Shaping a minibinder for a Marsarchaeota transposase domain protein

The binder covers a stretch of beta strands and the helices and loops around them, a surface where arginines and lysines mingle with nonpolar and acidic side chains. It belongs to a transposase putative helix-turn-helix domain-containing protein from Candidatus Marsarchaeota.

The target sequence, possibly one domain of that protein: MRVRAYRFRAYCSNTTARVLETQLEAACKLYNTLLHAEQEEYEENKHTMNKTELRQLALDLRKQNPEFQVLHSQVAQQVADRFYQARQRFFEGLANKPKKKKPHKFLSLVYPQSGWRLSDTREVGLGKNKKKKARLYLSKIGFFTLVIHRVFPESQVSQVCVKLDPSGRIHVIFLVEEAETLGQSSEEPKKAVGVDLGITRLATLSFGWALLGKP

The starting binder, 64 residues with two helices joined by a loop: SRDRFPDTPEGRRERRRFERELRDALGAEIADLDDNMPDDVEDDDGDELERRLNEFIDDFLARH

Backbone model:
């Protein structure tokens, strides 16, 4: 199994940048809402919510509140995963108890499986001005132009993160997963799904259907 | 540690679970970077981010 992260500079319109900032604000508020709800559940019922329960709560909050509906559903679930992991580090003695996030300390969104479409890398310009660029679409945010400064396995991207740094630069991180000796099937399905509009990714997200199969 | 996931139904299920756990852990590592924002490194913020994420991935893979 080979796994690598690849980071590229990203550029977008001012309108898309404002949408990204609105998404980061919504994600921060969702995180803080989950923190509060988990604290209340423990105080009232002495029950510590597991990862599945926190993910479902994030989806329920998204369904009930228009301010969270701006987020892709998988992004909202990933916000629950951030809280879960912070709490688990606290239980393990590796971190302090999770605290409310400050608005400017939530600087990334993660699309853990689907919700993006990546174009092929193309050369733009002539001679010494040649640059390699790709177009990335992030559902509910918009389009980004990526400066591709190196070759990477474009058909094997399994997760996308968009991150805003404090200087206002935007970075996109691709998680690339490749099965080295057994995995011709993952190459072909990933590439086909990469041009598919994400409906197949949503079917993959139905891991929760197995959990819903409980009585 | 030489062959993590045999090509059996159980091995394929465990591989998918491991991949999901890695994706979840990487998301949490990104959150740690948000909380512990490095100083402004004007020339190289993205390269250090990538290096740290790949270090995390390597450490995760080495432990499993």
């Amino acid at each position: 199994m080979r796994v690598r992260a690849y980071r590229f500079r990203a550029y977008c319109s001012n309108t898309t940048a404002r949408v990204l900032e609105t998404q980061l604000e919504a994600a921060c508020k969702l995180y803080n809402t989950l923190l509060h709800a988990e604290q209340e559940e423990y105080e009232e019922n002495k029950h510590t919510m597991n990862k599945t329960e926190l993910r479902q709560l994030a989806l329920d909050l998204r369904k009930q509140n228009p301010e969270f509906q701006v987020l892709h559903s998988q992004v909202a679930q990933q916000v629950a995963d951030r809280f879960y992991q912070a709490r688990q580090r606290f239980f393990e003695g590796l971190a302090n108890k999770p605290k409310k996030k400050k608005p400017h300390k939530f600087l990334s969104l993660v699309y853990p499986q689907s919700g993006w479409r990546l174009s092929d890398t193309r050369e733009v310009g002539l001679g010494k001005n040649k640059k390699k660029k790709a177009r990335l679409y992030l559902s509910k945010i918009g389009f980004f132009t990526l400066v591709i400064h190196r070759v990477f396995p474009e058909s094997q991207v399994s997760q996308v993160c968009v991150k805003l740094d404090p200087s206002g630069r935007i970075h996109v991180i691709f998680l690339v997963e490749e099965a080295e000796t057994l995995g011709q099937s993952s190459e072909e399905p990933k590439k086909a799904v990469g041009v598919d509009l994400g409906i197949t990714r949503l079917a993959t997200l139905s891991f929760g259907w197995a959990l819903l199969g409980k009585p | 540690s030489r062959d993590r996931f045999p090509d059996t139904p159980e091995g394929r299920r465990e591989r998918r679970r491991f991949e999901r756990e890695l994706r979840d852990a990487l998301g949490a590592e990104i959150a740690d970077l948000d909380d512990n924002m490095p100083d402004d490194v004007e020339d190289d913020d993205g390269d250090e981010l990538e290096r740290r994420l790949n270090e995390f991935i390597d450490d995760f893979l080495a432990r499993h």

Every structure here is computed, and every binding outcome is inferred from those models rather than measured. Each round mutates the parent sequence, meaning the best design so far, and mutations always refer to the binder.

1. How is predicted binding affected by E19D? It isn't, really. In the binder's first helix, E19 rests against target M1 and lies near the like-charged target E177. The shorter aspartate gives up the M1 contact without escaping that charge. The binder shifts, and its D32 loses a salt bridge to target R89. The parent sequence stays.

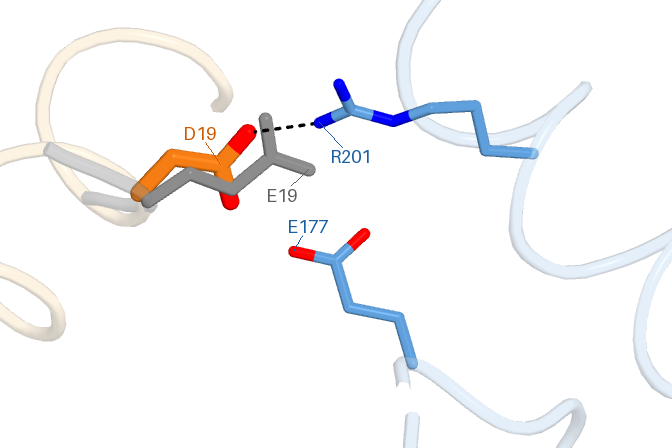
E19D near target E177 and R201, with the old binder laid onto the new pose, the old side chain gray, the new one orange and target residues blue. Each close-up shows one of several predicted models, with close polar atoms joined by dashes; a bond that most other predictions lack is treated as absent in the text.

2. What would you expect if D58A were applied to the binder? Expect roughly unchanged binding. D58, in the second helix, only grazes target R4, and alanine makes no lasting contact. Target R4 trades its contact with binder N54 for a salt bridge to binder E50, which may even things out. The mutation is not kept.

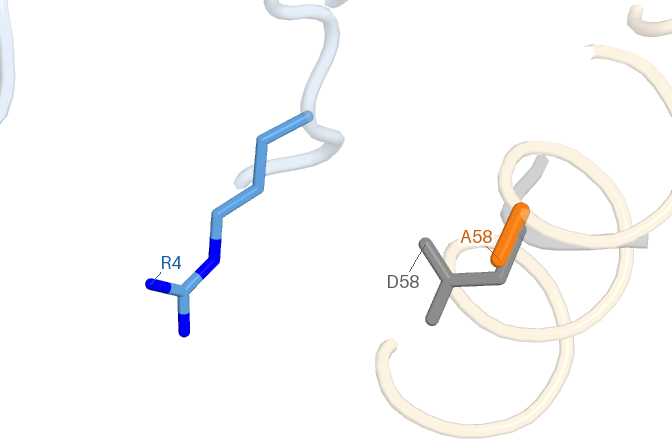
D58A beside target R4.

3. Is the R20E+R23A+A28S+E50D variant predicted to be a stronger binder than the parent sequence? No, weaker, and it is dropped. Binder R20 has no regular partner, but R23 pairs with target E177 and A28 sits against target Q85. Binder E50 lies along target Y6 and R7, hydrogen bonds to the R7 backbone and pairs with target R150. The variant cannot be placed reliably, so its contacts are unknown and no single mutation can be blamed.

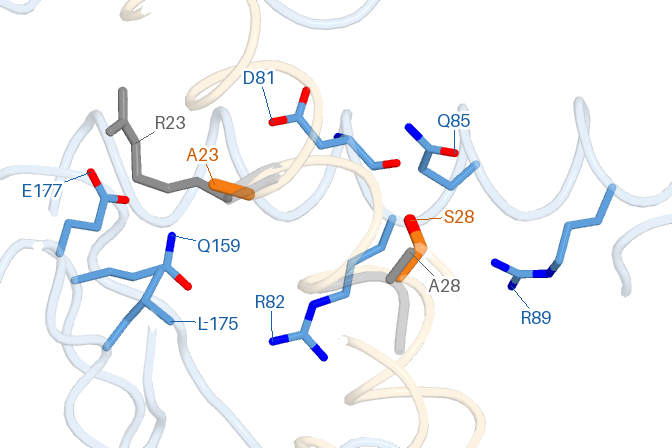
R23A and A28S with target Q85, Q159, L175 and E177, the variant laid onto the earlier design's pose.

4. If A28D+M37Y+D45N+G46E were made, would modelled binding suffer or benefit? It would suffer badly. Beforehand, binder A28 meets target Q85, while in the connecting loop M37 touches target P166, the G46 backbone hydrogen bonds to target R7, and D45 has no settled contact. Larger side chains may crowd these sites, but the variant has no dependable placement to confirm it. All four are discarded.

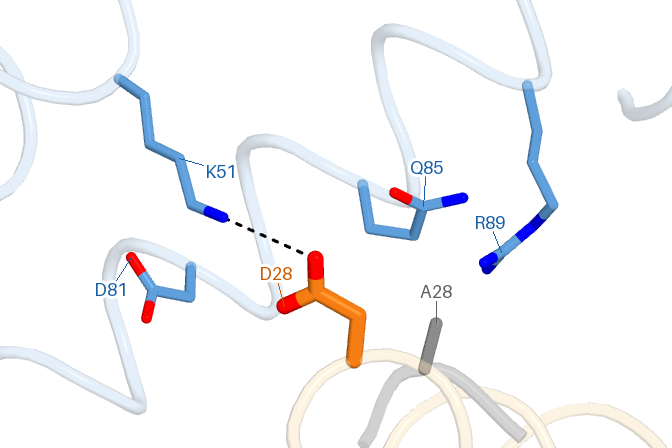
A28D with target K51, D81, Q85 and R89.

5. Would D24Q tighten or loosen the predicted grip on the target? Tighten it. In the first helix, D24 forms a salt bridge with target K51 but also sits near the acidic target D81. Neutral glutamine still lies against K51 and hydrogen bonds to it, so it plausibly keeps a partner while shedding a repulsion. The binder shifts, bringing its R23 against target L175. D24Q joins the parent sequence.

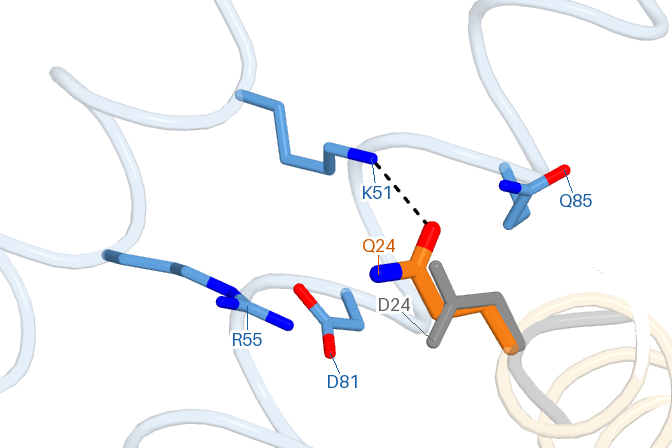
D24Q among target K51, R55, D81 and Q85.

6. How does L33F+E48F+R52F+E55K change computed affinity for the target? It probably lowers it. None of the original residues holds a target contact. Afterwards F33, in the first helix, reaches target K163, while the three second-helix positions remain unengaged. As the binder shifts, its R23 backbone bonds to target Q159, and its D43 and L49 replace D47 at target R7. Binder D34 loses its bond to the backbone of target L107. These mixed changes point to no clear cause, and the set is dropped.

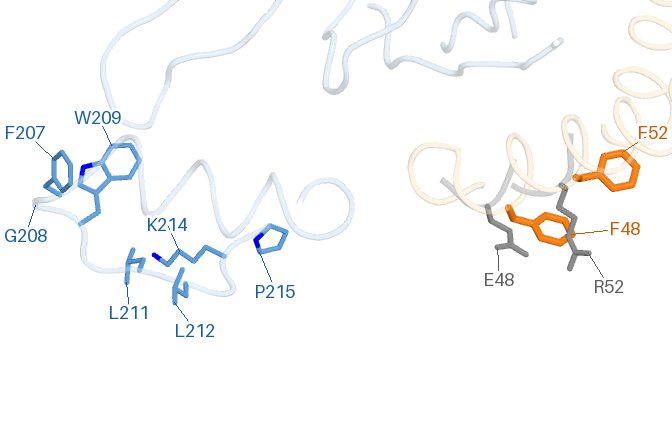
E48F and R52F with target F207, W209, L211 and K214.

7. How is predicted binding affected by A28D alone? Very negatively, so alanine stays. The small methyl group of A28 fits against target Q85, and with aspartate there the binder finds no convincing position. A larger, charged group may be hard to accommodate, especially with target D81 nearby. This mutation could be enough to explain round 4, though that does not clear its companions there.

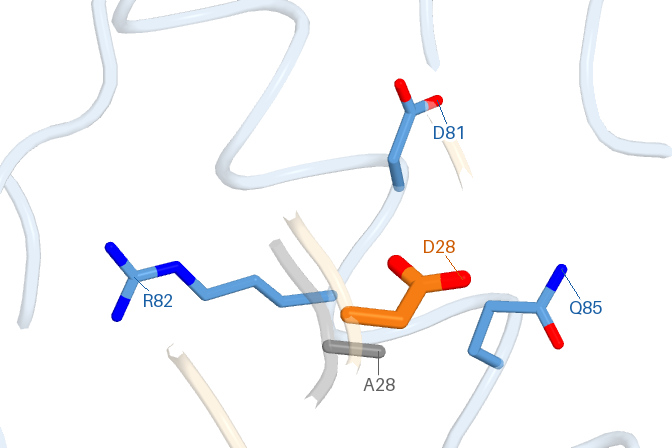
A28D beside target D81, R82 and Q85.

8. What would you expect from F5M+R15K+I30R+E55N? Expect weaker binding, likely. Binder F5, in the opening loop, and R15, in the first helix, both touch target M1, while I30 covers target C161. The variant sits in a different orientation, with M5 just brushing target Q113 and K15 and R30 out of contact. Position 55 is unengaged either way. Lost nonpolar contact may be responsible, but the mutations cannot be separated, and none is kept.

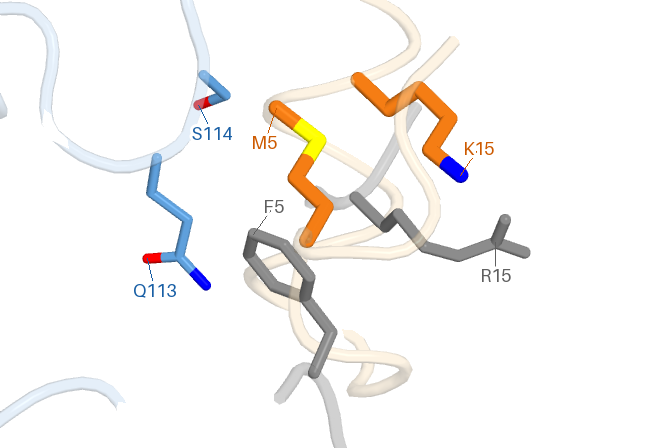
F5M and R15K near target Q113 and S114, the old binder laid onto the new pose.

9. Is the R2D+L26V+L33F+L49E variant modelled as a stronger binder than the parent sequence? Yes, stronger. In the second helix, L49 lies against target K163 and I173; glutamate stays against K163 and forms salt bridges with it and target R7, which binder D47 releases as the pose shifts. Previously idle position 2 now bonds to the backbone of target M1, albeit near the acidic target E180. V26 preserves the contact with target L175, and F33 only skims K163. Charge pairing by E49 is an attractive explanation, but no variant isolates it. All four carry forward.

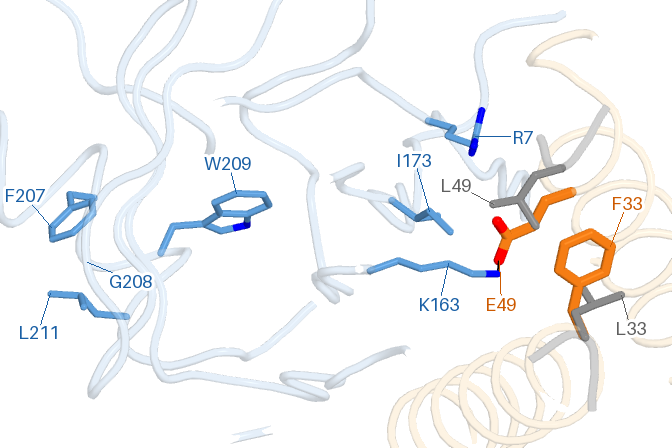
L49E and L33F with target R7, K163 and I173.

10. If Q24H were made, would predicted binding suffer or benefit? It would suffer. Histidine exchanges glutamine's hydrogen bond to target K51 for one to target D81, against which it also rests. Binder D2 meanwhile loses its bond to the backbone of target M1. The flexible amide may reach K51 more easily than a rigid ring can, and Q24 stays.

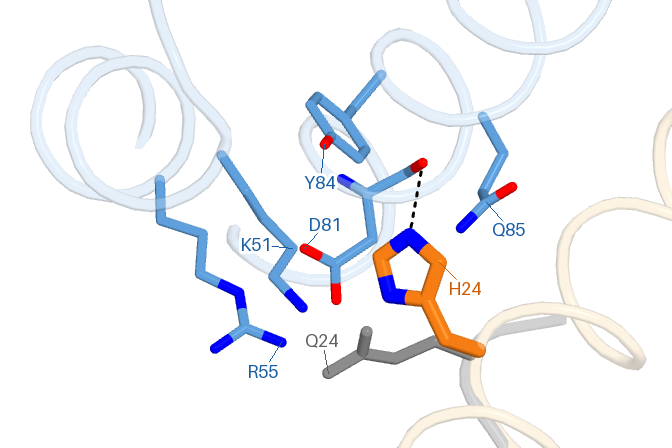
Q24H among target K51, R55, D81, Y84 and Q85.

11. Would D2E+F18Y+R23L+F33L tighten or loosen the modelled grip? Neither, likely. Positions 2 and 18 let go of target M1, and position 33 loses its faint touch on target K163. L23 lacks arginine's salt bridge to target E177 and bond to target P112, but rests on target V3 and E177 and keeps the backbone bond to target Q159. In the shifted pose, binder E21 pairs with target K51 and R55, perhaps offsetting contacts lost by binder Q24 and I30. The parent sequence stands.

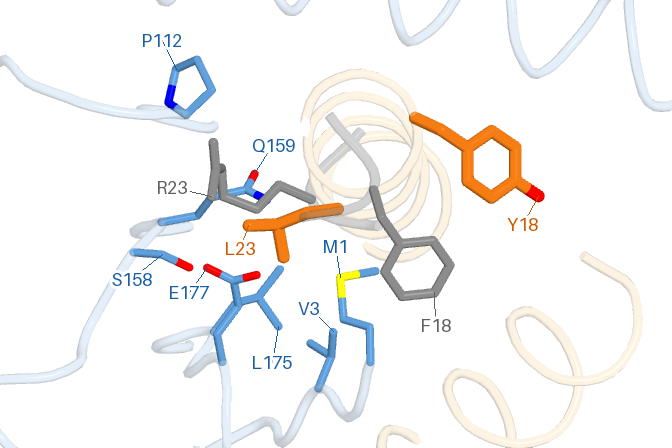
R23L and F18Y with target M1, V3, P112, Q159 and E177.

12. How does S1G change predicted affinity? It probably leaves it unchanged. The binder's first residue touches target M1 and hydrogen bonds to its backbone and to target E180, whereas glycine merely brushes E180. Bonds at a chain end may be too fleeting to contribute much. Serine is retained.

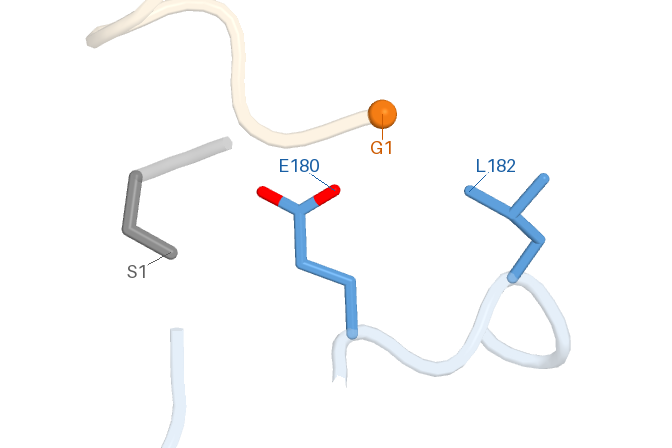
S1G near target E180 and L182, the old binder laid onto the new pose.

13. How is computed binding affected by V41P? Positively. In the connecting loop, V41 touches only target P166. Proline nestles against target D165, P166 and S167, and the backbones of binder P41 and E42 gain hydrogen bonds to target R169. Proline restricts backbone rotation, so it may hold the loop in a shape that matches this patch. V41P enters the parent sequence.

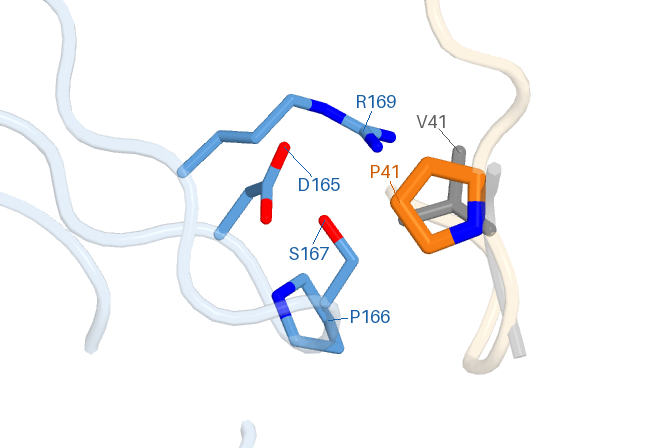
V41P with target D165, P166, S167 and R169.

14. What would you expect if E29F+I30E+A31T+E42M were applied? Expect much weaker binding, likely. Binder I30 covers target C161 and I173; glutamate loses I173, although its backbone bonds to target K163. F29 loses a glancing contact with target R89, and M42 loses the backbone bond to target R169. T31 adds hydrogen bonding to alanine's contact with target R82, and binder D34 gains a salt bridge there. The cost of putting a charge on a nonpolar patch may outweigh those gains, but I30E is never tried alone. The set is rejected.

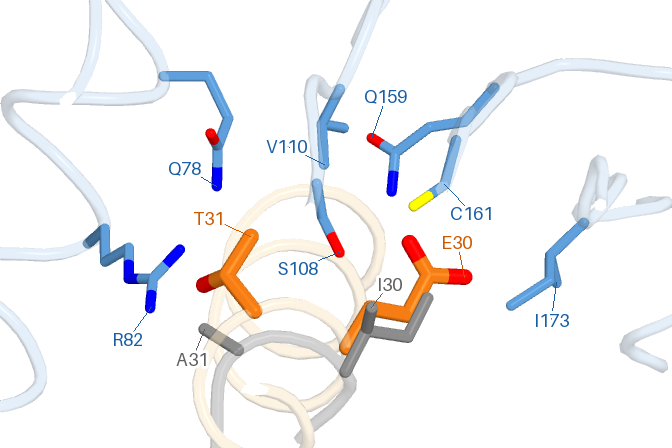
I30E and A31T with target R82, C161 and I173.

15. Is the E42T variant predicted to bind more strongly than the parent sequence? No, about equally, and it is not adopted. E42 bonds to target R169 through its backbone, while threonine hardly reaches that residue. Other contacts lapse, including the salt bridge from binder D39 to target K105, but binder D34 gains a bond to the backbone of target L107. The contacts do not readily explain so little change.

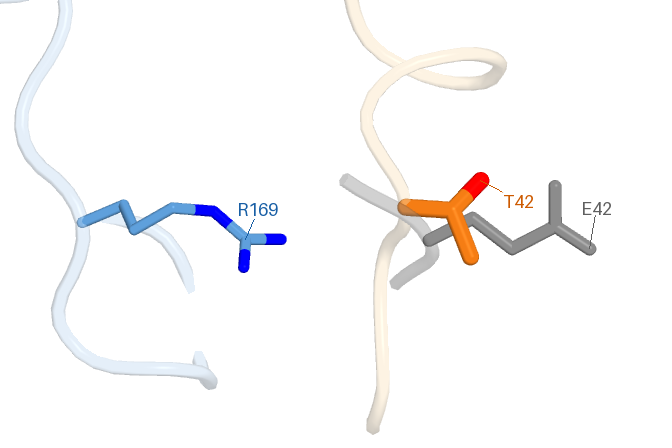
E42T beside target R169, the old binder laid onto the new pose.

16. If D39E were made, would modelled binding suffer or benefit? It would suffer greatly, so D39 stays. This loop aspartate pairs with target K105. Glutamate has the same charge and is just one carbon longer, yet the variant has no trustworthy docked position. Because round 15 loses the same bridge without evident cost, a disturbed loop shape is a likelier explanation than the bridge alone.

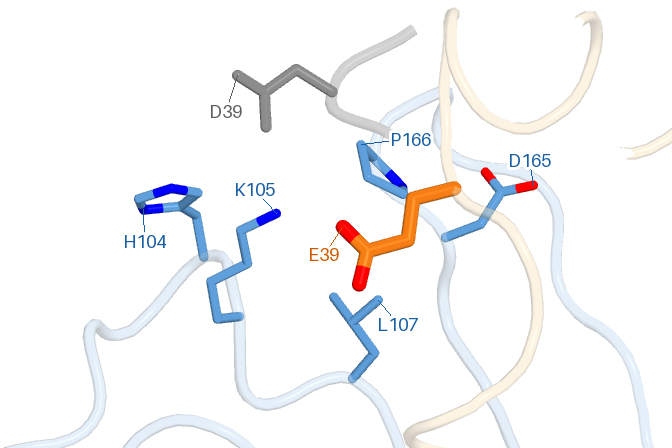
D39E near target H104, K105, L107, D165 and P166, the variant laid onto the earlier design's pose.

17. Would N54Y tighten or loosen the predicted grip? Loosen it, by a lot. N54, in the second helix, fits against target R4 and A5 and hydrogen bonds to the A5 backbone. Tyrosine holds none of these contacts, probably because its ring is too bulky so close to the strand. Binder F5 and R15 also leave target M1, and binder D32 parts from target R89. Asparagine is kept.

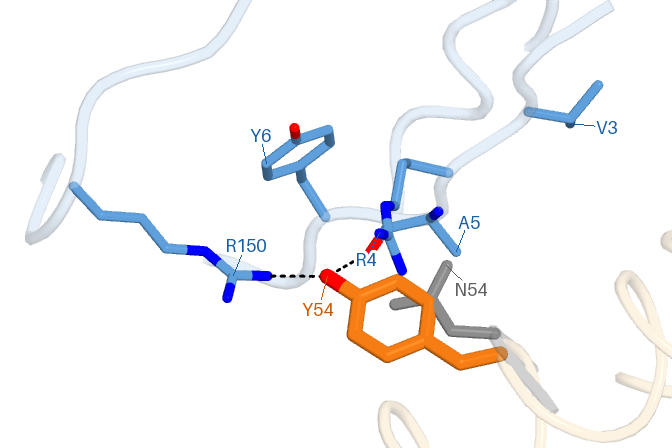
N54Y with target V3, R4, A5, Y6 and R150.

18. How does D2T+E50L+D58V+L61A change computed affinity? It probably lowers it. Like glutamate, L50 lies along target A5, Y6 and R7, but its side chain cannot bond to the R7 backbone or pair with target R150. Further along the second helix, V58 loses the salt bridge that D58 now makes with target R4, and A61 falls short of target M1, which leucine reaches. Position 2 only skims M1 either way, while binder F5 and E19 lose hold of it. The damage may be shared, and the set is dropped.

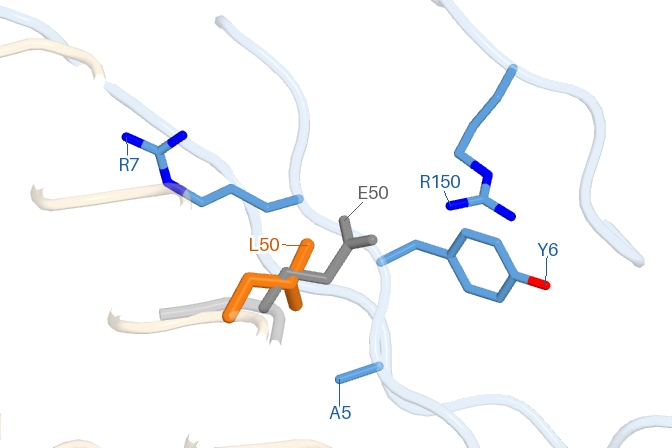
E50L with target A5, Y6, R7 and R150.

The best design overall carries R2D+D24Q+L26V+L33F+V41P+L49E, from rounds 5, 9 and 13. It is predicted to bind far better than the starting binder, and its interface is modelled with confidence.

Its sequence: SDDRFPDTPEGRRERRRFERELRQAVGAEIADFDDNMPDDPEDDDGDEEERRLNEFIDDFLARH

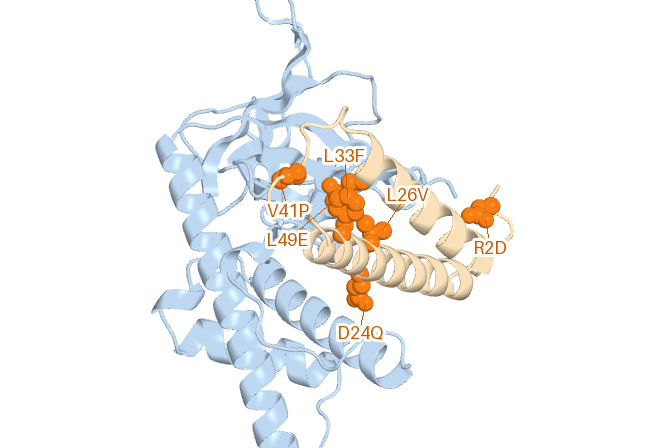
The whole final complex, with the target pale blue, the binder pale orange and the side chains that differ from the start as orange spheres.

Along the binder's first helix, the predictions favor neutral glutamine at 24, facing target K51, and a small alanine at 28, against target Q85. The best design also lays nonpolar F18, L22, V26 and I30 over target M1, V3, L175, C161 and I173. Both variants with a charge at 30 fare worse, though each has other mutations.

In the connecting loop, the predictions favor proline at 41, against target D165 to S167, and the shorter acid, aspartate, at 39. In the second helix they favor a compact asparagine at 54 that can bond to the target's strand backbone. Glutamates at 49 and 50 appear to suit target R7, K163 and R150, although that evidence comes only from combined mutations.

The single changes tried at binder positions 1, 19, 42 and 58 make little predicted difference. Those to avoid are histidine at 24, aspartate at 28, glutamate at 39 and tyrosine at 54. Overall, the models favor nonpolar cover for the target's nonpolar patches and acids placed where they meet its basic residues, with attention to side-chain length and to the target's own acids nearby.